Nanobody design against UPF0434 protein BRADO0313

The target is the bacterial UPF0434 protein BRADO0313.

Target sequence: MNAPLERPANSVDPKLLEILVCPMTKGPLEYDAARQELISRSAKLAYPIRDGIPIMLPEEARKID

Starting nanobody, numbered sequentially along the chain: EVQLVESGGGVVQPGGSLRLSCVASRISIKDDAIAWYRQTPGNQRDWLATIATNDRKAYADSVKGRFTVSRDNAKNTVYLQMNSLRPEDTALYYCRDFYRAYWGQGTLVTVSS

The predicted pose of the binder on its target:
Amino acid sequence: MNAPLERPANSVDPKLLEILVCPMTKGPLEYDAARQELISRSAKLAYPIRDGIPIMLPEEARKID
Amino acid sequence: EVQLVESGGGVVQPGGSLRLSCVASRISIKDDAIAWYRQTPGNQRDWLATIATNDRKAYADSVKGRFTVSRDNAKNTVYLQMNSLRPEDTALYYCRDFYRAYWGQGTLVTVSS
Repeated sequence: MNAPLERPANSVDPKLLEILVCPMTKGPLEYDAARQELISRSAKLAYPIRDGIPIMLPEEARKID
Repeated sequence: EVQLVESGGGVVQPGGSLRLSCVASRISIKDDAIAWYRQTPGNQRDWLATIATNDRKAYADSVKGRFTVSRDNAKNTVYLQMNSLRPEDTALYYCRDFYRAYWGQGTLVTVSS
């Protein structure tokens, strides 16, 4: 009985988040835990996080605005 | 096409060291964020370390102080130096290119006496 209690589903290590930038603009990203997204305000894109792994592809991103 | 190929895995004793390599093709690693993950059976892949542009580096708490990520731009290769290895470090180790969303095939590390 070894449930992964130390890591919630779709959680991302904050230290990884600090180092990643938007691939389109090189601008900062905001973490949206409720949606499991990394938001690039400068690119108007929300990159999905799947199984705790960021998917930093513009074609997979949700458009904002 | 972009490829990432991991190597350097093997069997080591507890307390030992290994250096893993991730060789990239068709991209320049200096313009990318390359990460190391590992996976044990039945579990999700765990993030370990990332090296990004300008040699910015980040480490998960479980490996900070024991693992070091680095790169050699001339060889288009990212390394993971693993020291003070423990049995719980036994896993399949992957590198990942965040900006093109590629994974390598993985290299197996076994830490056992």

Nothing here is tested in the lab: every structure and every effect on binding is a model's prediction.

Q: The binder's R56 and A58, in CDR2, rest against target I19, and Y59 grazes target K15. What do R56K, A58I and Y59F do?

A: This mutant is predicted to be damaging, so the start remains the working design. I58 reaches target K15 as well as I19, and F59 forms a backbone hydrogen bond to K15, but binder W47 loses that lysine. The contacts leave the decline unexplained.

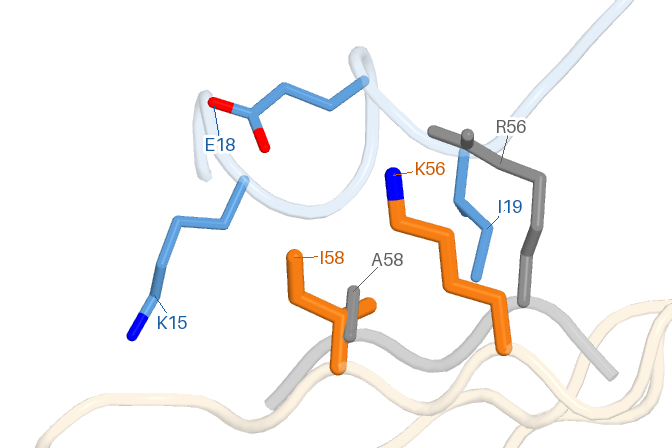
A58I and R56K beside target K15, E18 and I19, with old side chains gray, new ones orange and target residues blue. Only one of the repeated predictions is pictured each time, with dashes for its possible hydrogen bonds; the text counts only contacts that most of the models share.

Q: What about K57T with A58V, where binder K57 only brushes the target I19 that A58 lies against?

A: The pair is predicted to be tolerated, and the working design stands. T57 has no steady contact, while V58 meets target K15 and I19 as binder W47 leaves K15. One contact may simply replace another.

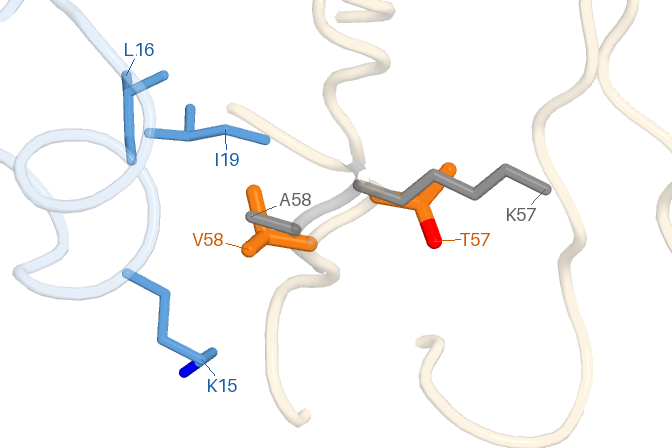
A58V and K57T with target K15, L16 and I19.

Q: In CDR3, binder F98 sits against target L16, L20 and P54, while Y99 hydrogen-bonds to target V21's backbone and covers P23 and M56. How do F98W and Y99W fare, with the peripheral K57W?

A: The prediction is damaging, and the swaps are dropped. W98 shifts to target V21 and M56, W99 keeps only P23, and binder A101 loses target L57. The larger rings may fit this hydrophobic surface poorly.

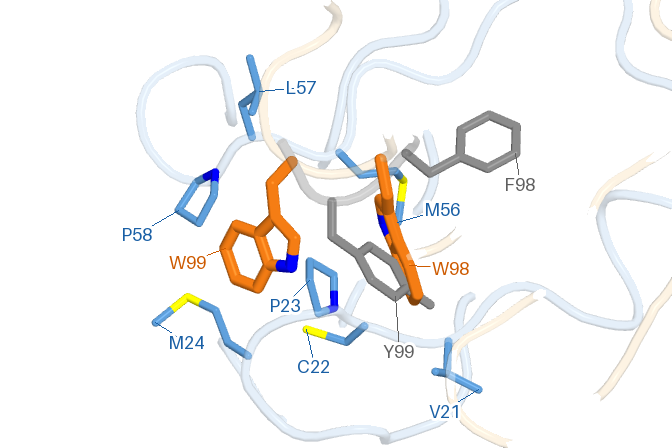
F98W and Y99W with target V21, P23, M56 and their neighbors.

Q: Binder T50, in CDR2, touches target L16 and I19. R96, in CDR3, leans on target I53 and hydrogen-bonds to the P54 backbone. What follows from T50D and R96N?

A: They are predicted to be severely damaging and are discarded. No reliable pose emerges. Burying aspartate against hydrophobic residues could be costly, as could shortening the arginine.

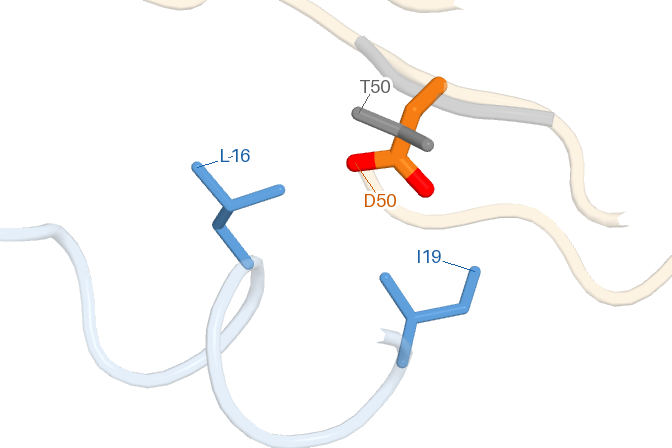
T50D near target L16 and I19, with the mutant laid onto the earlier pose.

Q: What if T50M replaces the threonine by target L16 and I19, and Y99V the ring over target P23 and M56?

A: This combination is predicted to be damaging and is set aside. M50 adds target L20, but V99 barely reaches the target and lacks the V21 hydrogen bond. Crowding at 50 or lost coverage at 99 could be responsible.

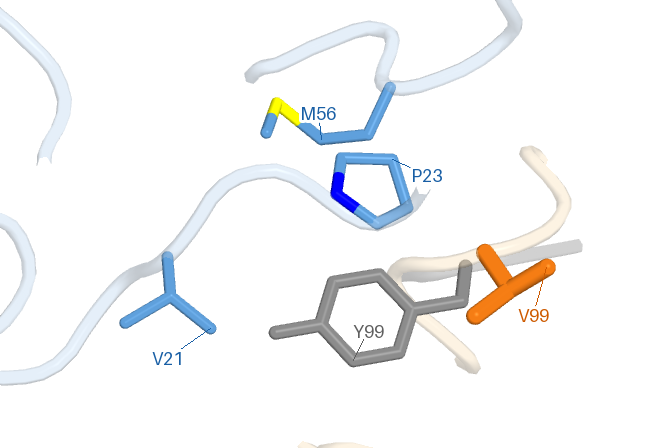
Y99V with target V21, P23 and M56.

Q: Binder R56 lies on target I19, and Y59 skims target K15. How do R56V and Y59E compare?

A: Both together are predicted to be tolerated, leaving the working design unchanged. V56 still meets I19, suggesting that a short hydrocarbon can stand in for arginine's stem. E59 stays marginal, and binder K64 comes near the like-charged target K15.

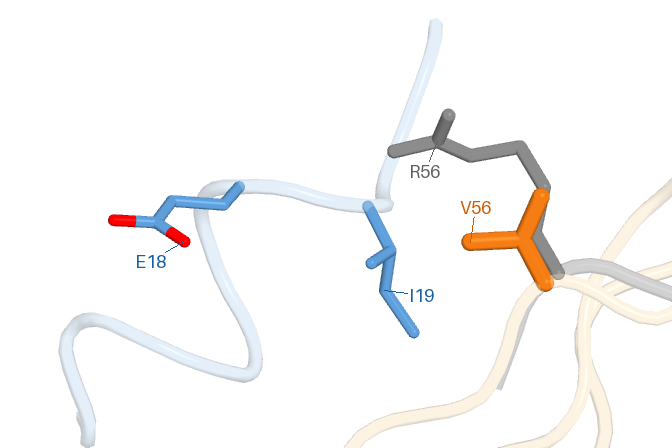
R56V with target E18 and I19.

Q: Two binder alanines, A58 and A101 in CDR3, contact target I19 and L57 respectively. What happens with A58E and A101K?

A: The model predicts a tolerated change, which is not adopted. E58 adds target K15 but approaches the like-charged E18, and K101 keeps L57. Binder R96 loses its contacts, while R45 picks up target I53. Gains and losses may cancel.

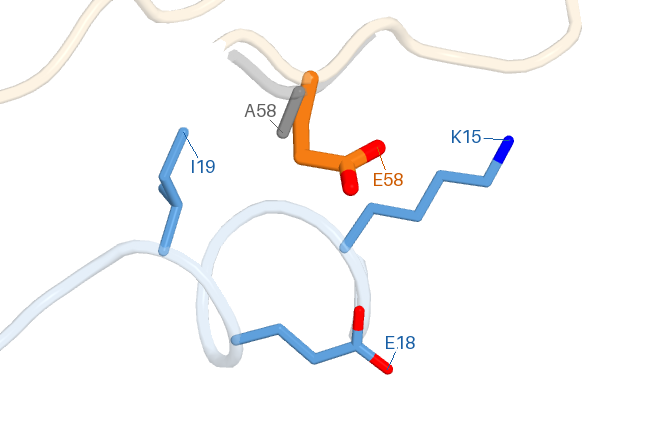
A58E with target K15, E18 and I19.

Q: What of A58P, beside target I19, and R100L, where the binder's arginine hardly touches target L57?

A: Tolerated is the prediction, so the working design stays. P58 contacts target K15 and I19, and L100 remains peripheral. Binder Q44 gains target D51 and Y59 a backbone hydrogen bond to K15, apparently without net benefit.

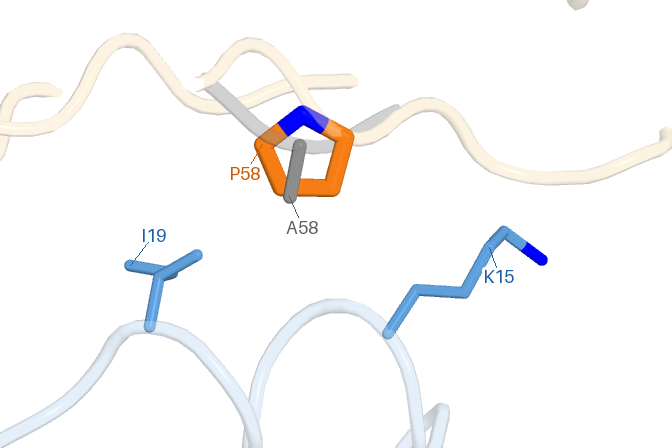
A58P with target K15 and I19.

Q: Binder A52 and R56 both meet target I19, with Y59 just reaching target K15. What do A52G, R56K and Y59L bring?

A: They are predicted to be tolerated and are not kept. G52 nearly lets go of I19, while K56 holds it. Binder F98 gains a backbone hydrogen bond with target M56, perhaps offsetting contacts lost by binder R96 and A101.

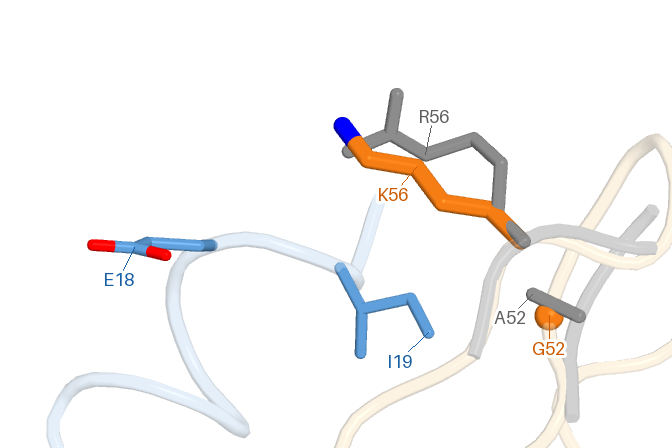
R56K and A52G with target E18 and I19.

Q: Binder F98 nestles against target L16, L20 and P54, and K57 brushes target I19. How does F98W do alongside K57Y?

A: This mutant is predicted to be damaging and goes no further. Y57 stays marginal. W98 trades target L16 for L38 and M56, while binder Y99 loses M56 and its V21 hydrogen bond. The bigger ring probably displaces its neighbor.

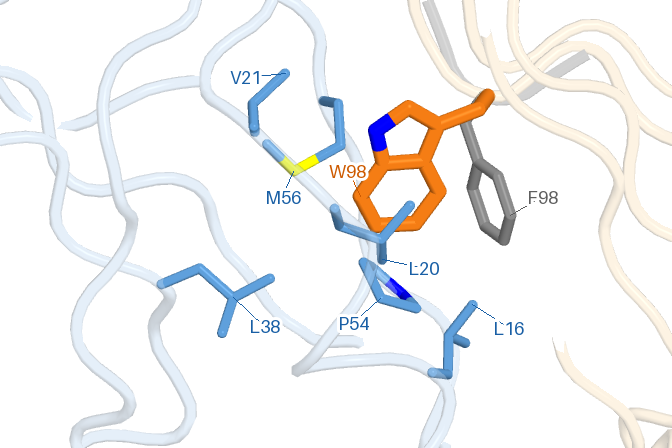
F98W among target L16, L20, V21, L38, P54 and M56.

Q: Binder A33, in CDR1, grazes target L20, and T50 contacts target L16 and I19. What is the effect of A33R and T50L?

A: A damaging effect is predicted, and neither is kept. L50 has the same partners, R33 makes only glancing contacts, and binder Y99 loses its hydrogen bond to target V21. Added bulk may disturb the fit.

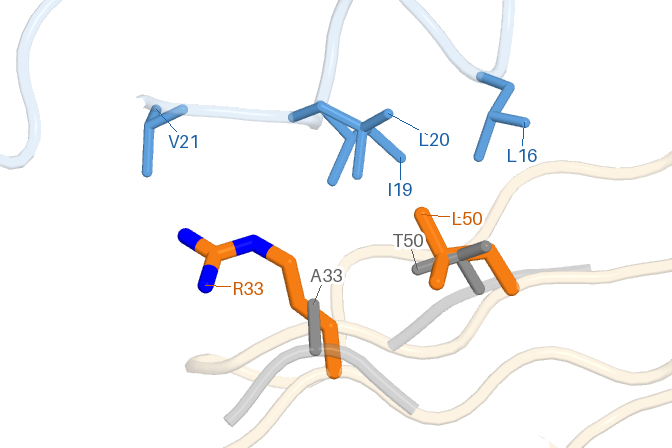
T50L and A33R with target L16, I19, L20 and V21.

Q: Binder R96 and Y99 hydrogen-bond to the target backbone at P54 and V21, while R100 skirts target L57. What about R96E, Y99I and R100Y?

A: The trio is predicted to be damaging and is dropped. Both hydrogen bonds vanish, I99 and Y100 settle on target L57, and binder W103 leaves target I53. Glutamate cannot donate a hydrogen bond as arginine does, which may contribute.

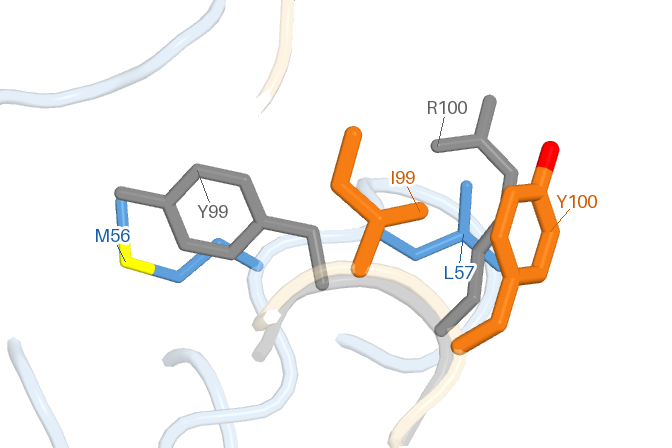
Y99I and R100Y near target M56 and L57, with the old binder laid onto the new pose.

Q: Binder R56 and A58 flank target I19, and Y99 covers target P23 and M56. How do R56V, A58W and Y99L fare?

A: The predicted result is severely damaging, with no dependable pose, and the working design stands. Since R56V appeared in a tolerated mutant, suspicion falls on tryptophan's bulk at 58 or leucine's fit at 99.

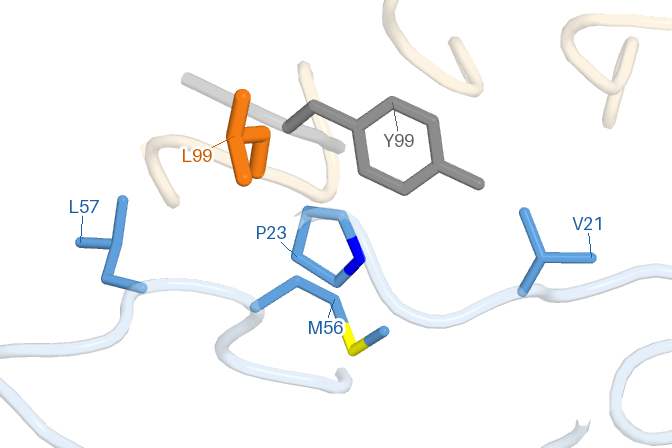
Y99L with target V21, P23, M56 and L57.

Q: What comes of T50H, Y59E and R96D, at binder positions facing target L16 and I19, K15, and I53 and P54 respectively?

A: These swaps are predicted to be severely damaging and are discarded. The model cannot place the binder confidently. Y59E was tolerated earlier, so a polar ring at 50 or a short acid at 96 is the likelier cause.

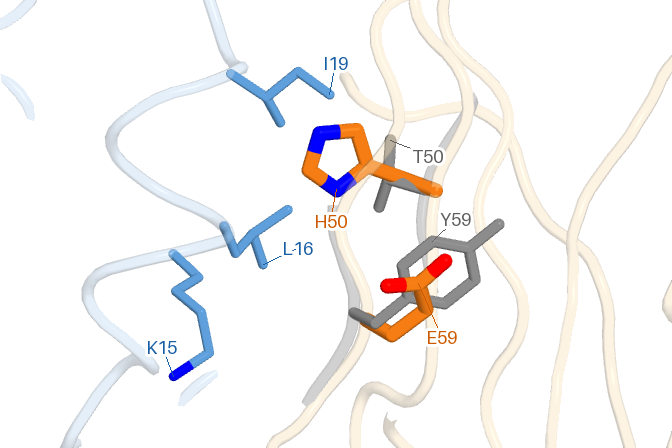
T50H and Y59E near target K15, L16 and I19, with the mutant laid onto the earlier pose.

Q: Binder Y59 scarcely meets target K15, whereas Y99 engages target V21, P23 and M56. What do Y59F and Y99D do?

A: The pair is predicted to be tolerated, though it is not adopted. F59 stays marginal, and D99 retains only faint contacts. The contacts do not explain why losing the ring costs so little.

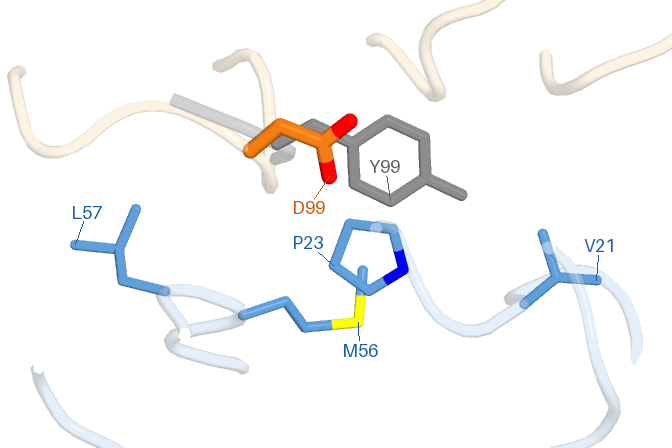
Y99D with target V21, P23, M56 and L57.

Q: Binder A52 rests on target I19, K57 grazes it, and Y99 hydrogen-bonds to target V21. What about A52G, K57L and Y99F?

A: This mutant is predicted to be advantageous and becomes the working design. F99 gives up the hydrogen bond but keeps target P23 and M56, while G52 and binder L57 barely reach I19. Binder R56 gains a hydrogen bond to target E18's backbone and F98 one to M56's, though R96 slips off target I53. The loops may seat better, but no swap can be credited alone.

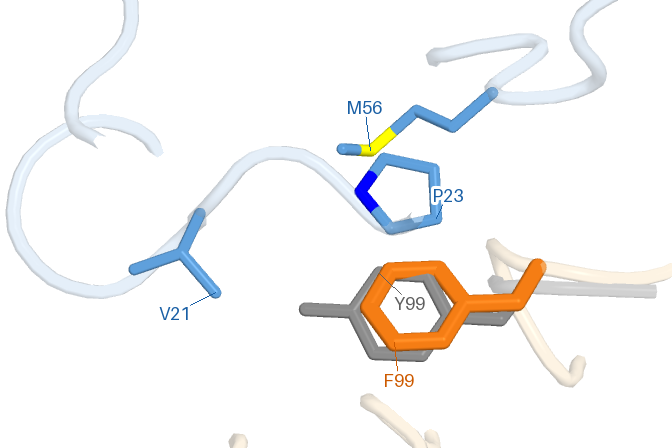
Y99F with target V21, P23 and M56.

Q: In this working design, binder I34, in CDR1, has no steady target contact, and A101 only brushes target L57. What do I34V and A101G change?

A: The prediction is advantageous, and both swaps join the working design. Neither gains a contact itself, but binder R96 regains target I53 and F99 adds target K26, while F98 loses its backbone hydrogen bond. Smaller residues may let CDR3 settle differently.

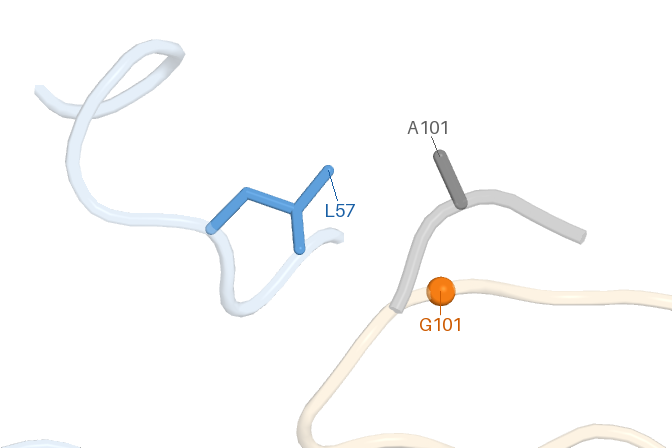
A101G beside target L57.

Q: Binder F99 now spans target P23, K26 and M56, while binder L57 and G101 hardly touch the target. How do L57M, F99L and G101M compare?

A: They are predicted to be severely damaging and are left behind. L99 loses target K26, M101 reaches target I55 and E60, and M57 stays marginal. Leucine may cover this patch less well than a flat ring, or methionine at 101 may shift the loop.

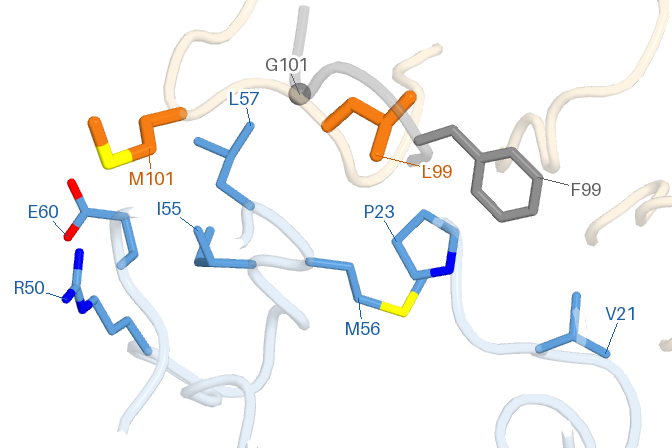
F99L and G101M with target P23, I55, M56, E60 and their neighbors.

Q: Binder R96 holds target I53 and P54, F98 contacts target L16, L20, P54 and M56, and Y59 skims target K15. What follows from Y59F, R96H and F98G?

A: The mutant is predicted to be tolerated, and the working design is retained. H96 and F59 make only light contacts, G98 forms a backbone hydrogen bond with target M56, and binder F99 loses target K26. The contacts do not explain how so much packing can be spared.

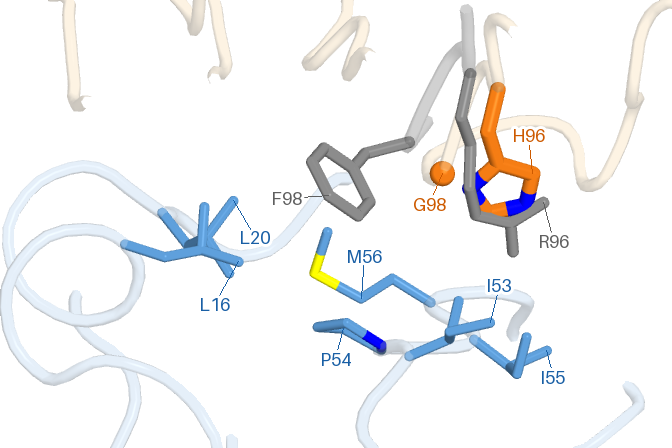
F98G and R96H with target L16, L20 and I53 through M56.

The best design overall carries I34V, A52G, K57L, Y99F and A101G. It is predicted to be strongly advantageous over the start, with moderate confidence in the modelled interface.

Final sequence: EVQLVESGGGVVQPGGSLRLSCVASRISIKDDAVAWYRQTPGNQRDWLATIGTNDRLAYADSVKGRFTVSRDNAKNTVYLQMNSLRPEDTALYYCRDFFRGYWGQGTLVTVSS

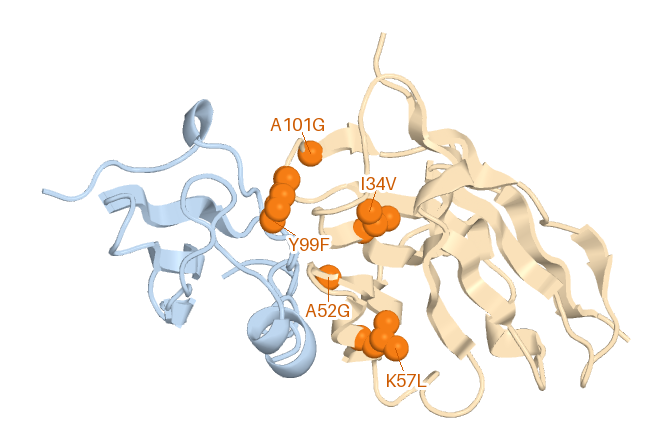
The final complex, with the target pale blue, the binder pale orange and side chains that differ from the start as orange spheres.

The predictions favor a binder that covers two largely hydrophobic target regions. On the helical stretch, binder W47, T50, R56 and A58 gather around target K15, L16 and I19, with D61 forming a salt bridge to K15. Position 50 seems best left as threonine, since every mutant replacing it is predicted to be damaging. Position 58 accepts small or moderate side chains, though isoleucine and tryptophan appear in damaging mutants. Positions 56 and 59 accept varied chemistry.

On the target's loops, binder Y37, R96 and W103 meet I53, F98 bridges from the helix to P54 and M56, and F99 covers P23, K26 and M56. The predictions favor arginine at 96, phenylalanine at 98 and 99, and glycine at 52 and 101, although tolerated mutants containing H96, G98 or D99 suggest that the arginine and rings are not indispensable. They disfavor acids or asparagine at 96, tryptophan at 98 or 99, and branched aliphatic residues at 99. Because every mutant combines swaps, these preferences remain inferences.